Mutations in a minibinder against a DUF433 protein

The target is a DUF433 domain-containing protein from Anaerolineales.

Target sequence: MTQQIQVTLVSGAPIKGLVESALRSELKMIELSLGKVERVLKAFEQKYGMNTIEFYRRLTEDELQETLDFIEWAGEYKTLLRLQEKRRALQEIQFAN

Starting binder sequence: NKELFKLIKKLYEDDKEKAEDVLDFWLNQARKKGKISREHEIAIRVAFNAGDLEALERLLNAV

Predicted starting complex, target first:
């Protein structure tokens, strides 16, 4: 389902460039954050010899003790998923005239 | 749980949204396992959302 919103400045100044610039800036910040998260996840994977998806399944199925390291690792994975969805959602924005 | 608070505080100072993701995971697991009441969970989330790290410290140290 496509959602449309109309945005107008009280001054009547053109807003498309401002919104596009803000979106581009946000996406750049998301890409930087994704890079950092991915590096942290890789470090956990190397430290414990387990890929993150299997780790998360085992942790949430109570197969692993909930150490602080594992809580942080799980949270980092949740951050990855949240950022990926945010990027996907923002990349779907289309401007109509 | 003093160590949990130290972790959350460290993350909060770097990236509040990341800290929230970590805290949310811990809270969901703690509720599933019956380690905290719903009221305690709500209090922790309110303190976190308000940025009240002193209240958050007290609440997390109580678990």

All structures and binding effects described here are computed predictions rather than measurements.

Variant 1. Is L7F predicted to make a better or a worse binder than the starting design? Prediction: A far worse binder. In binder helix 1, phenylalanine rests against target E72 just as leucine does, but binder F25 loses contact with target I71. The larger ring may disturb the fit nearby. The starting design remains the template, meaning the best design so far, on which each variant is built.

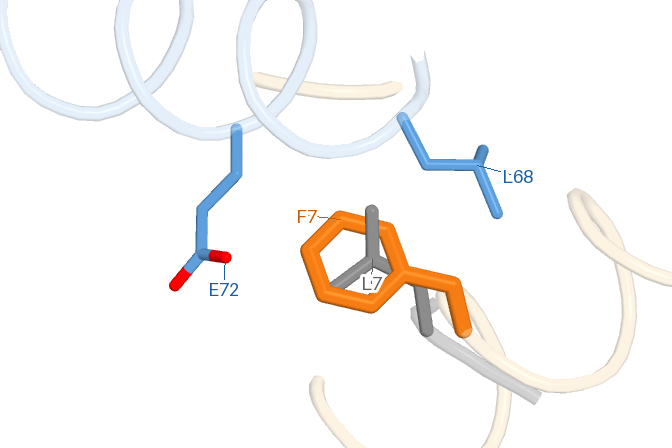
Binder mutation L7F beside target L68 and E72, with the old side chain gray, the new one orange and target residues blue. Throughout, dashed lines are the polar contacts of just the one model drawn; the text counts only contacts that most of the models share.

Variant 2. Is the modelled effect of D21E on affinity enhancing, neutral or detrimental? Prediction: Detrimental. In binder helix 2, aspartate hydrogen-bonds to target T79 and forms a salt bridge with target R82. The longer glutamate adds a bridge to target K78 but gives up the hydrogen bond, and binder E17 stops packing against R82. The extra charge pair apparently cannot compensate.

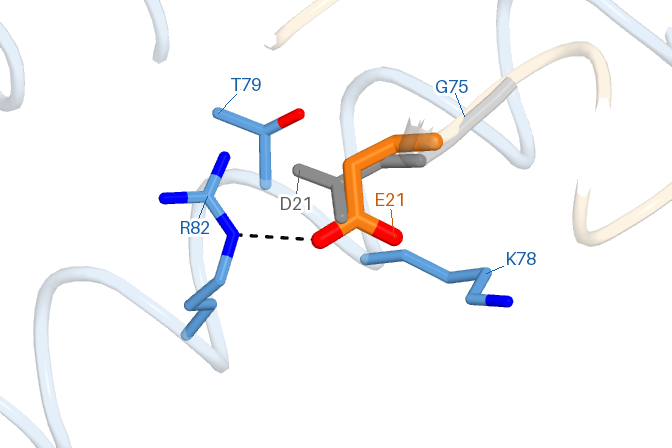
Binder mutation D21E with target G75, K78, T79 and R82.

Variant 3. Is the F25L variant expected to bind worse than the template? Prediction: Yes, it is worse. From binder helix 2, the phenylalanine ring nestles among target Y56, L59, T60, I71, A74 and K78. Leucine reaches only I71, and binder D21 loses its hold on target T79. New salt bridges elsewhere seem a poor exchange for a well-filled pocket.

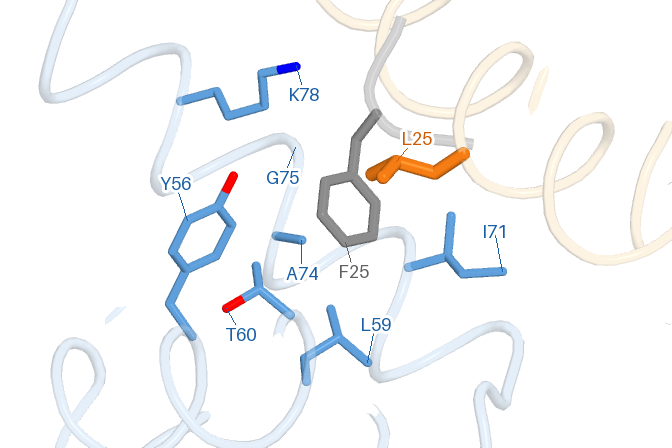
Binder mutation F25L with target Y56, L59, T60, I71, A74, G75 and K78.

Variant 4. E17W: keep or toss, going by predicted binding? Prediction: Toss; binding worsens greatly. Glutamate in binder helix 2 forms a salt bridge with target R82. Tryptophan instead lies against target R82 and L83. Either the lost charge or the added bulk could be responsible, and this variant alone cannot separate them.

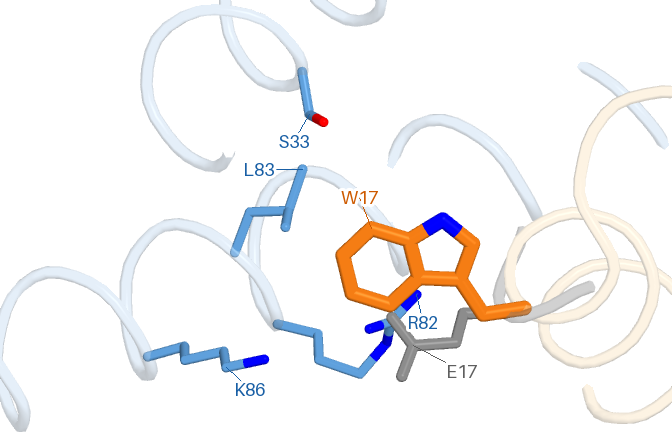
Binder mutation E17W with target S33, R82, L83 and K86.

Variant 5. Is the target predicted to be bound less tightly after D21Y? Prediction: Yes, less tightly. Tyrosine leans on target R82 without aspartate's salt bridge to it or hydrogen bond to target T79. Binder D24 also loses its bridge to target K78. Both replacements at position 21 forfeit the T79 bond, suggesting that a short acid fits best.

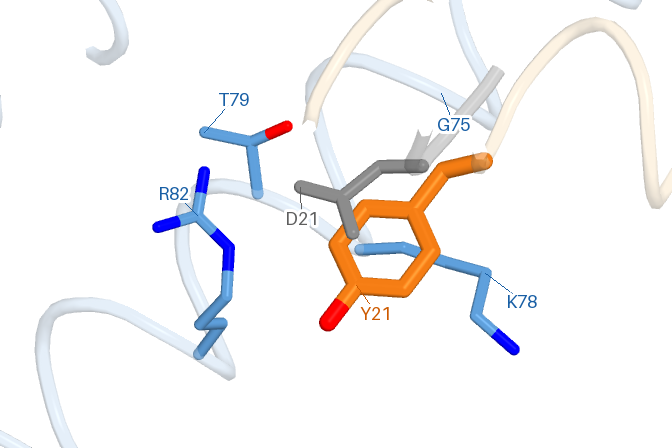
Binder mutation D21Y with target G75, K78, T79 and R82.

Variant 6. Does E17G give a better or a worse binder, as modelled? Prediction: Neither; it stays comparable. Glycine gives up the salt bridge and only grazes target R82, while binder L7 replaces binder E3 against target L68. The bridge thus looks dispensable, making bulk the likelier problem with tryptophan. The template is unchanged.

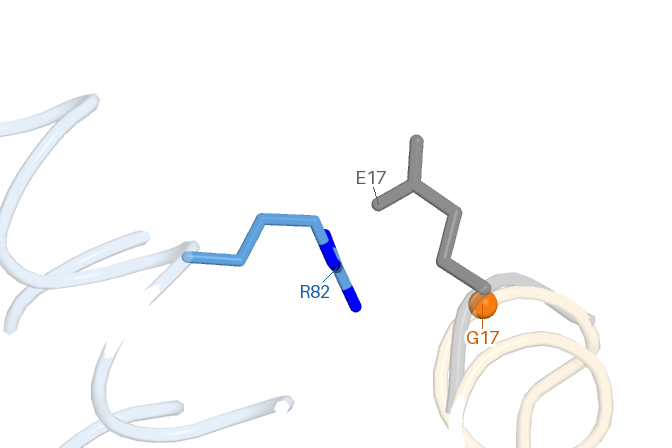
Binder mutation E17G with target R82.

Variant 7. How should K18F be classified for predicted affinity: enhancing, neutral or detrimental? Prediction: Detrimental. Lysine in binder helix 2 forms a salt bridge with target E76. Phenylalanine touches target G75 and E76, and binder L7 shifts from target E72 to L68. Covering an acid with a nonpolar ring while removing its partner is probably costly.

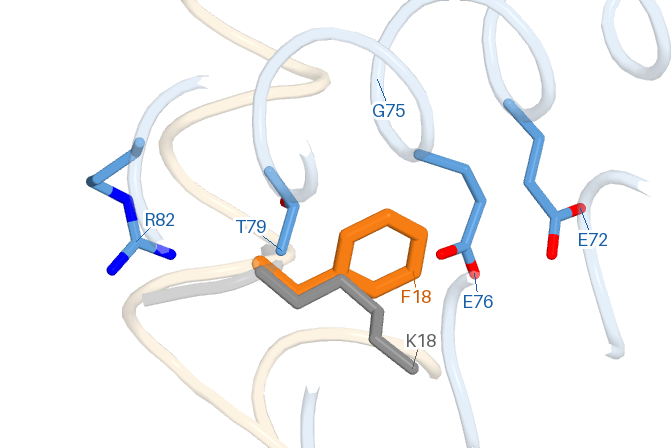
Binder mutation K18F with target E72, G75, E76, T79 and R82.

Variant 8. Is the Q29M variant predicted to bind worse than the template? Prediction: No, it is about equivalent. Glutamine in binder helix 2 hydrogen-bonds to target E66, whereas methionine merely brushes target L59, T60, D62 and E66. The bridge from binder D24 to target K78 also disappears. Neither interaction seems essential, but the template retains glutamine.

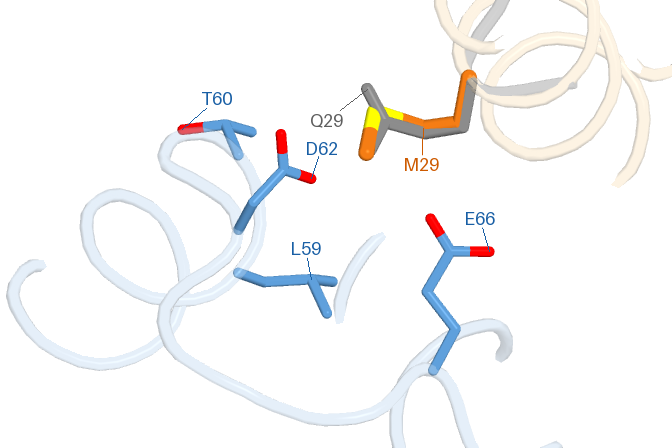
Binder mutation Q29M with target L59, T60, D62 and E66.

Variant 9. L4Q: keep or toss, on computed binding? Prediction: Toss; binding worsens sharply. Leucine in binder helix 1 makes a hydrophobic contact with target L68. The variant cannot be placed reliably on the target, so its contacts are unknown. A polar amide may be a poor substitute on this oily surface.

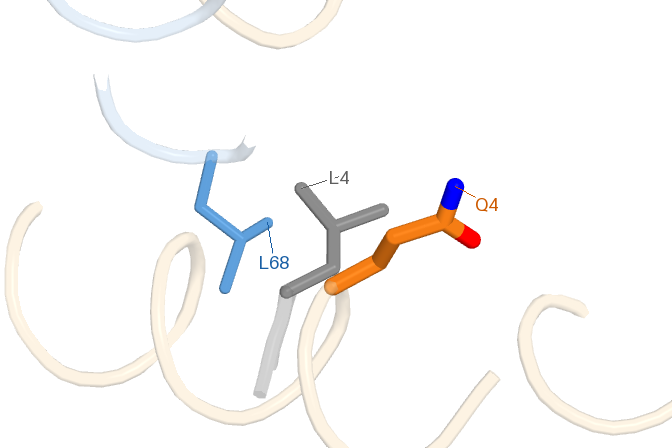
Binder mutation L4Q with target L68.

Variant 10. Should we expect the target to be bound less tightly after L7T? Prediction: Yes, less tightly. Threonine touches target E72 as leucine does, so the contacts do not explain the loss. Since the larger phenylalanine also fares badly, binder position 7 may prefer leucine's size and shape.

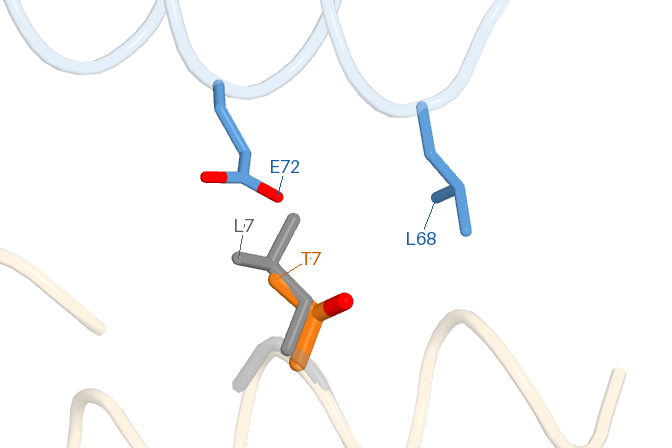
Binder mutation L7T with target L68 and E72.

Variant 11. Is Q29E expected to make a better or a worse binder? Prediction: A worse binder. The hydrogen bond to target E66 gives way to a negative charge near target D62 and E66. Binder D24 loses its bridge to target K78 too. Methionine sheds both interactions harmlessly, so repulsion is the likely cause.

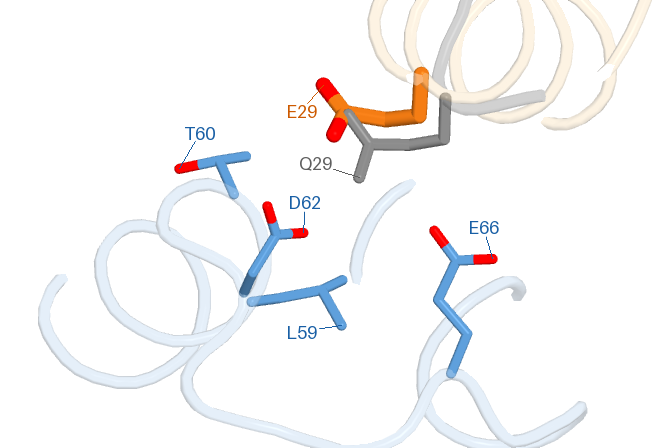
Binder mutation Q29E with target L59, T60, D62 and E66.

Variant 12. Is K33Y enhancing, neutral or detrimental to computed affinity? Prediction: Strongly detrimental. Lysine in binder helix 2 forms salt bridges with target loop residues D62 and E66. Tyrosine touches and hydrogen-bonds to D62 alone, while binder F25 and K32 lose contacts with target T60. A positive charge here probably helps anchor the helix.

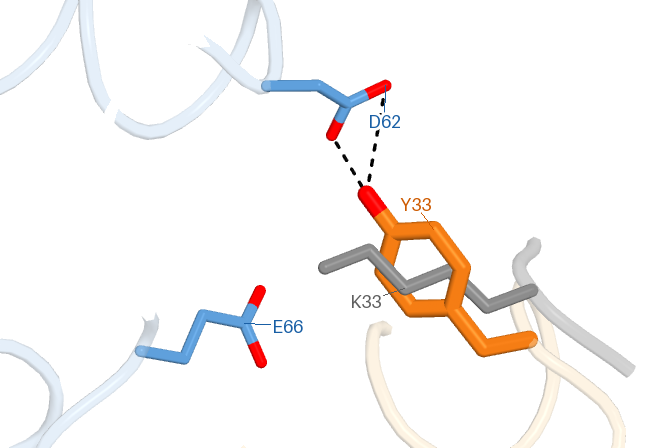
Binder mutation K33Y with target D62 and E66.

Variant 13. Is modelled binding worse for the F25M variant than for the template? Prediction: Yes, it is worse. Of the ring's partners, methionine retains only target I71 and A74, and binder D21 again loses target T79. Together with leucine, this suggests that the pocket needs a broad ring as well as hydrophobicity.

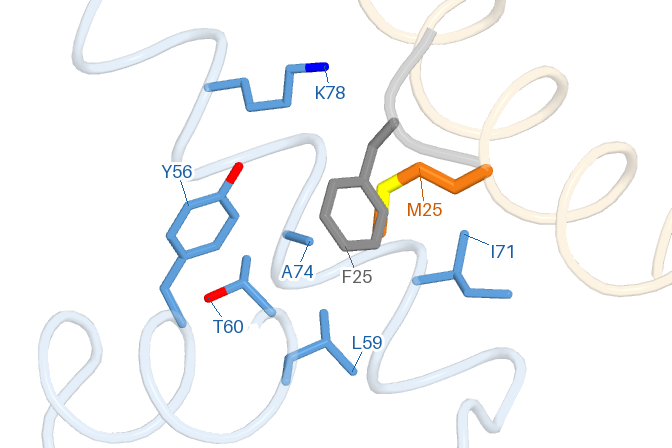
Binder mutation F25M with target Y56, L59, T60, I71, A74 and K78.

Variant 14. L4H: keep or toss, as far as predicted binding goes? Prediction: Toss; binding worsens. Histidine preserves leucine's contact with target L68, but binder F25 parts from target I71. Both polar replacements at position 4 fall behind, consistent with a preference for a nonpolar side chain.

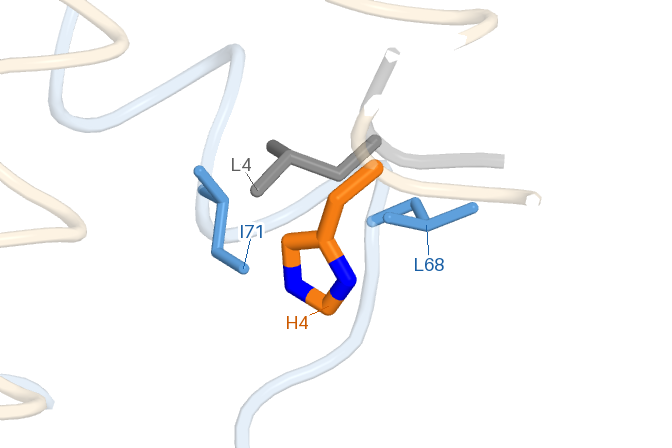
Binder mutation L4H with target L68 and I71.

Variant 15. Will the modelled target be bound less tightly after K35L? Prediction: Yes, less tightly. Position 35 sits in a binder loop, where neither lysine nor leucine makes lasting contact with the target. The contacts leave this result unexplained.

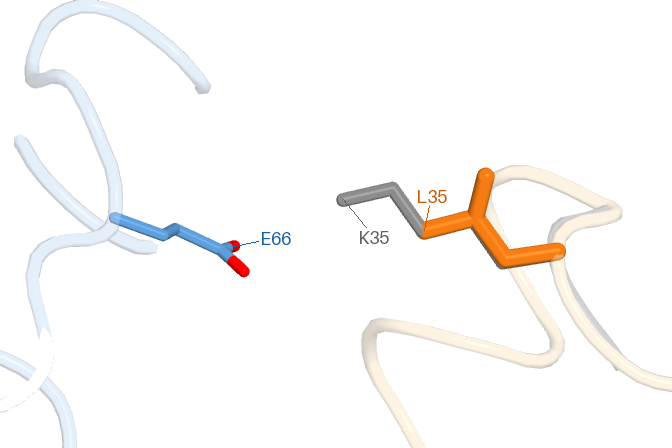
Binder mutation K35L with target E66.

Variant 16. Is K32R predicted to give a better or a worse binder? Prediction: A better binder. In binder helix 2, both residues hydrogen-bond to the backbone of target T60 and form a salt bridge with target D62. The contacts alone do not explain the gain, though arginine's broad charged group may serve both partners with better geometry. This variant becomes the template.

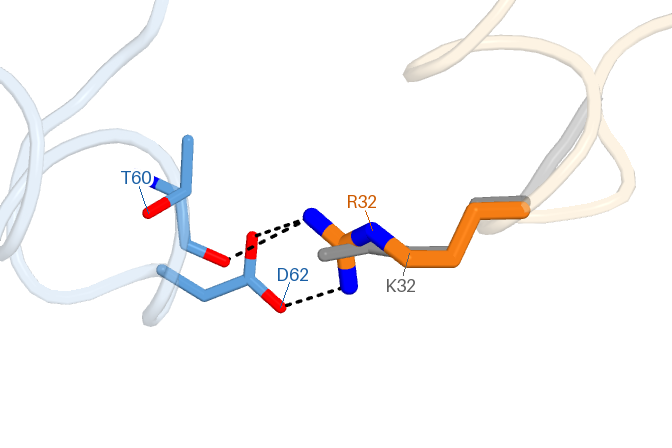
Binder mutation K32R with target T60 and D62.

Variant 17. Is the expected effect of K10R on affinity enhancing, neutral or detrimental? Prediction: Neutral. Lysine in binder helix 1 has no consistent partner on the target, while arginine forms a salt bridge with target E72. The cost of shedding water and fixing a flexible side chain may cancel the benefit. The template keeps lysine.

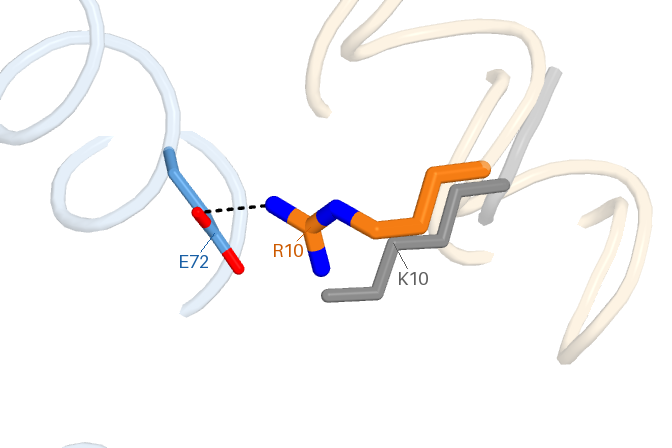
Binder mutation K10R with target E72.

Variant 18. Is the V22T variant expected to bind worse than the template? Prediction: No, it is better. In binder helix 2, threonine sits against target I71 and G75, as the template's valine does, while binder F25 loses contact with target T60. Threonine keeps valine's branched shape and introduces a hydroxyl, but no new contact accounts for the gain. The mutation is carried forward.

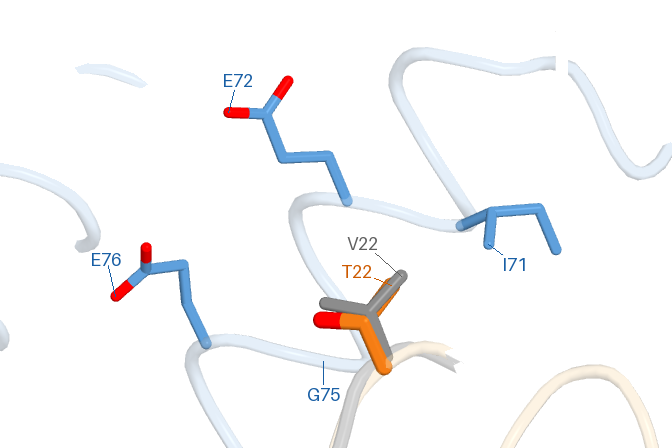
Binder mutation V22T with target I71, E72, G75 and E76.

The best design overall combines K32R and V22T and is predicted to be far better than the start.

Final binder sequence: NKELFKLIKKLYEDDKEKAEDTLDFWLNQARRKGKISREHEIAIRVAFNAGDLEALERLLNAV

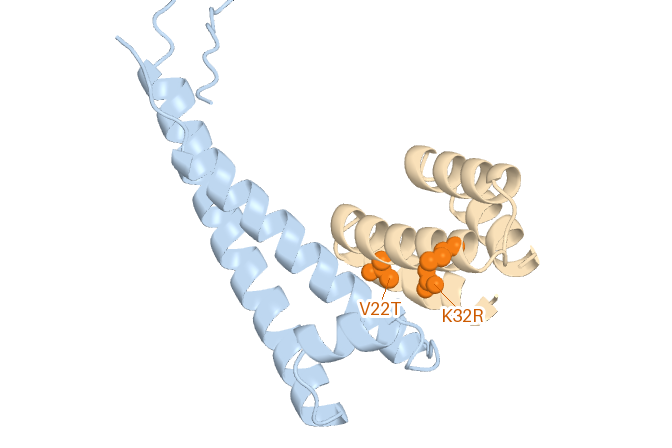
The final complex, with the target pale blue, the binder pale orange and the side chains from K32R and V22T as orange spheres.

The predictions favor an interface carried mainly by binder helix 2, with phenylalanine at position 25 against target Y56, L59, A74 and K78, and threonine at 22 against target I71 and G75. Around these, they favor complementary charges. Binder R32 and K33 face the acidic target loop bearing D62 and E66, binder K18 pairs with target E76, and the short binder D21 engages target T79 and R82. In binder helix 1, leucine is preferred at 7, against target L68 and E72, and at 4, although its contact with L68 is absent from the final model.

The predictions argue against leucine or methionine at binder position 25, a longer acid at 21, a negative charge at 29, polar residues at 4, phenylalanine or threonine at 7, leucine at 35, and aromatic rings in place of the charges at 17, 18, 21 and 33. They tolerate glycine at 17, methionine at 29 and arginine at 10, and suggest that an extra salt bridge is not enough by itself to improve binding.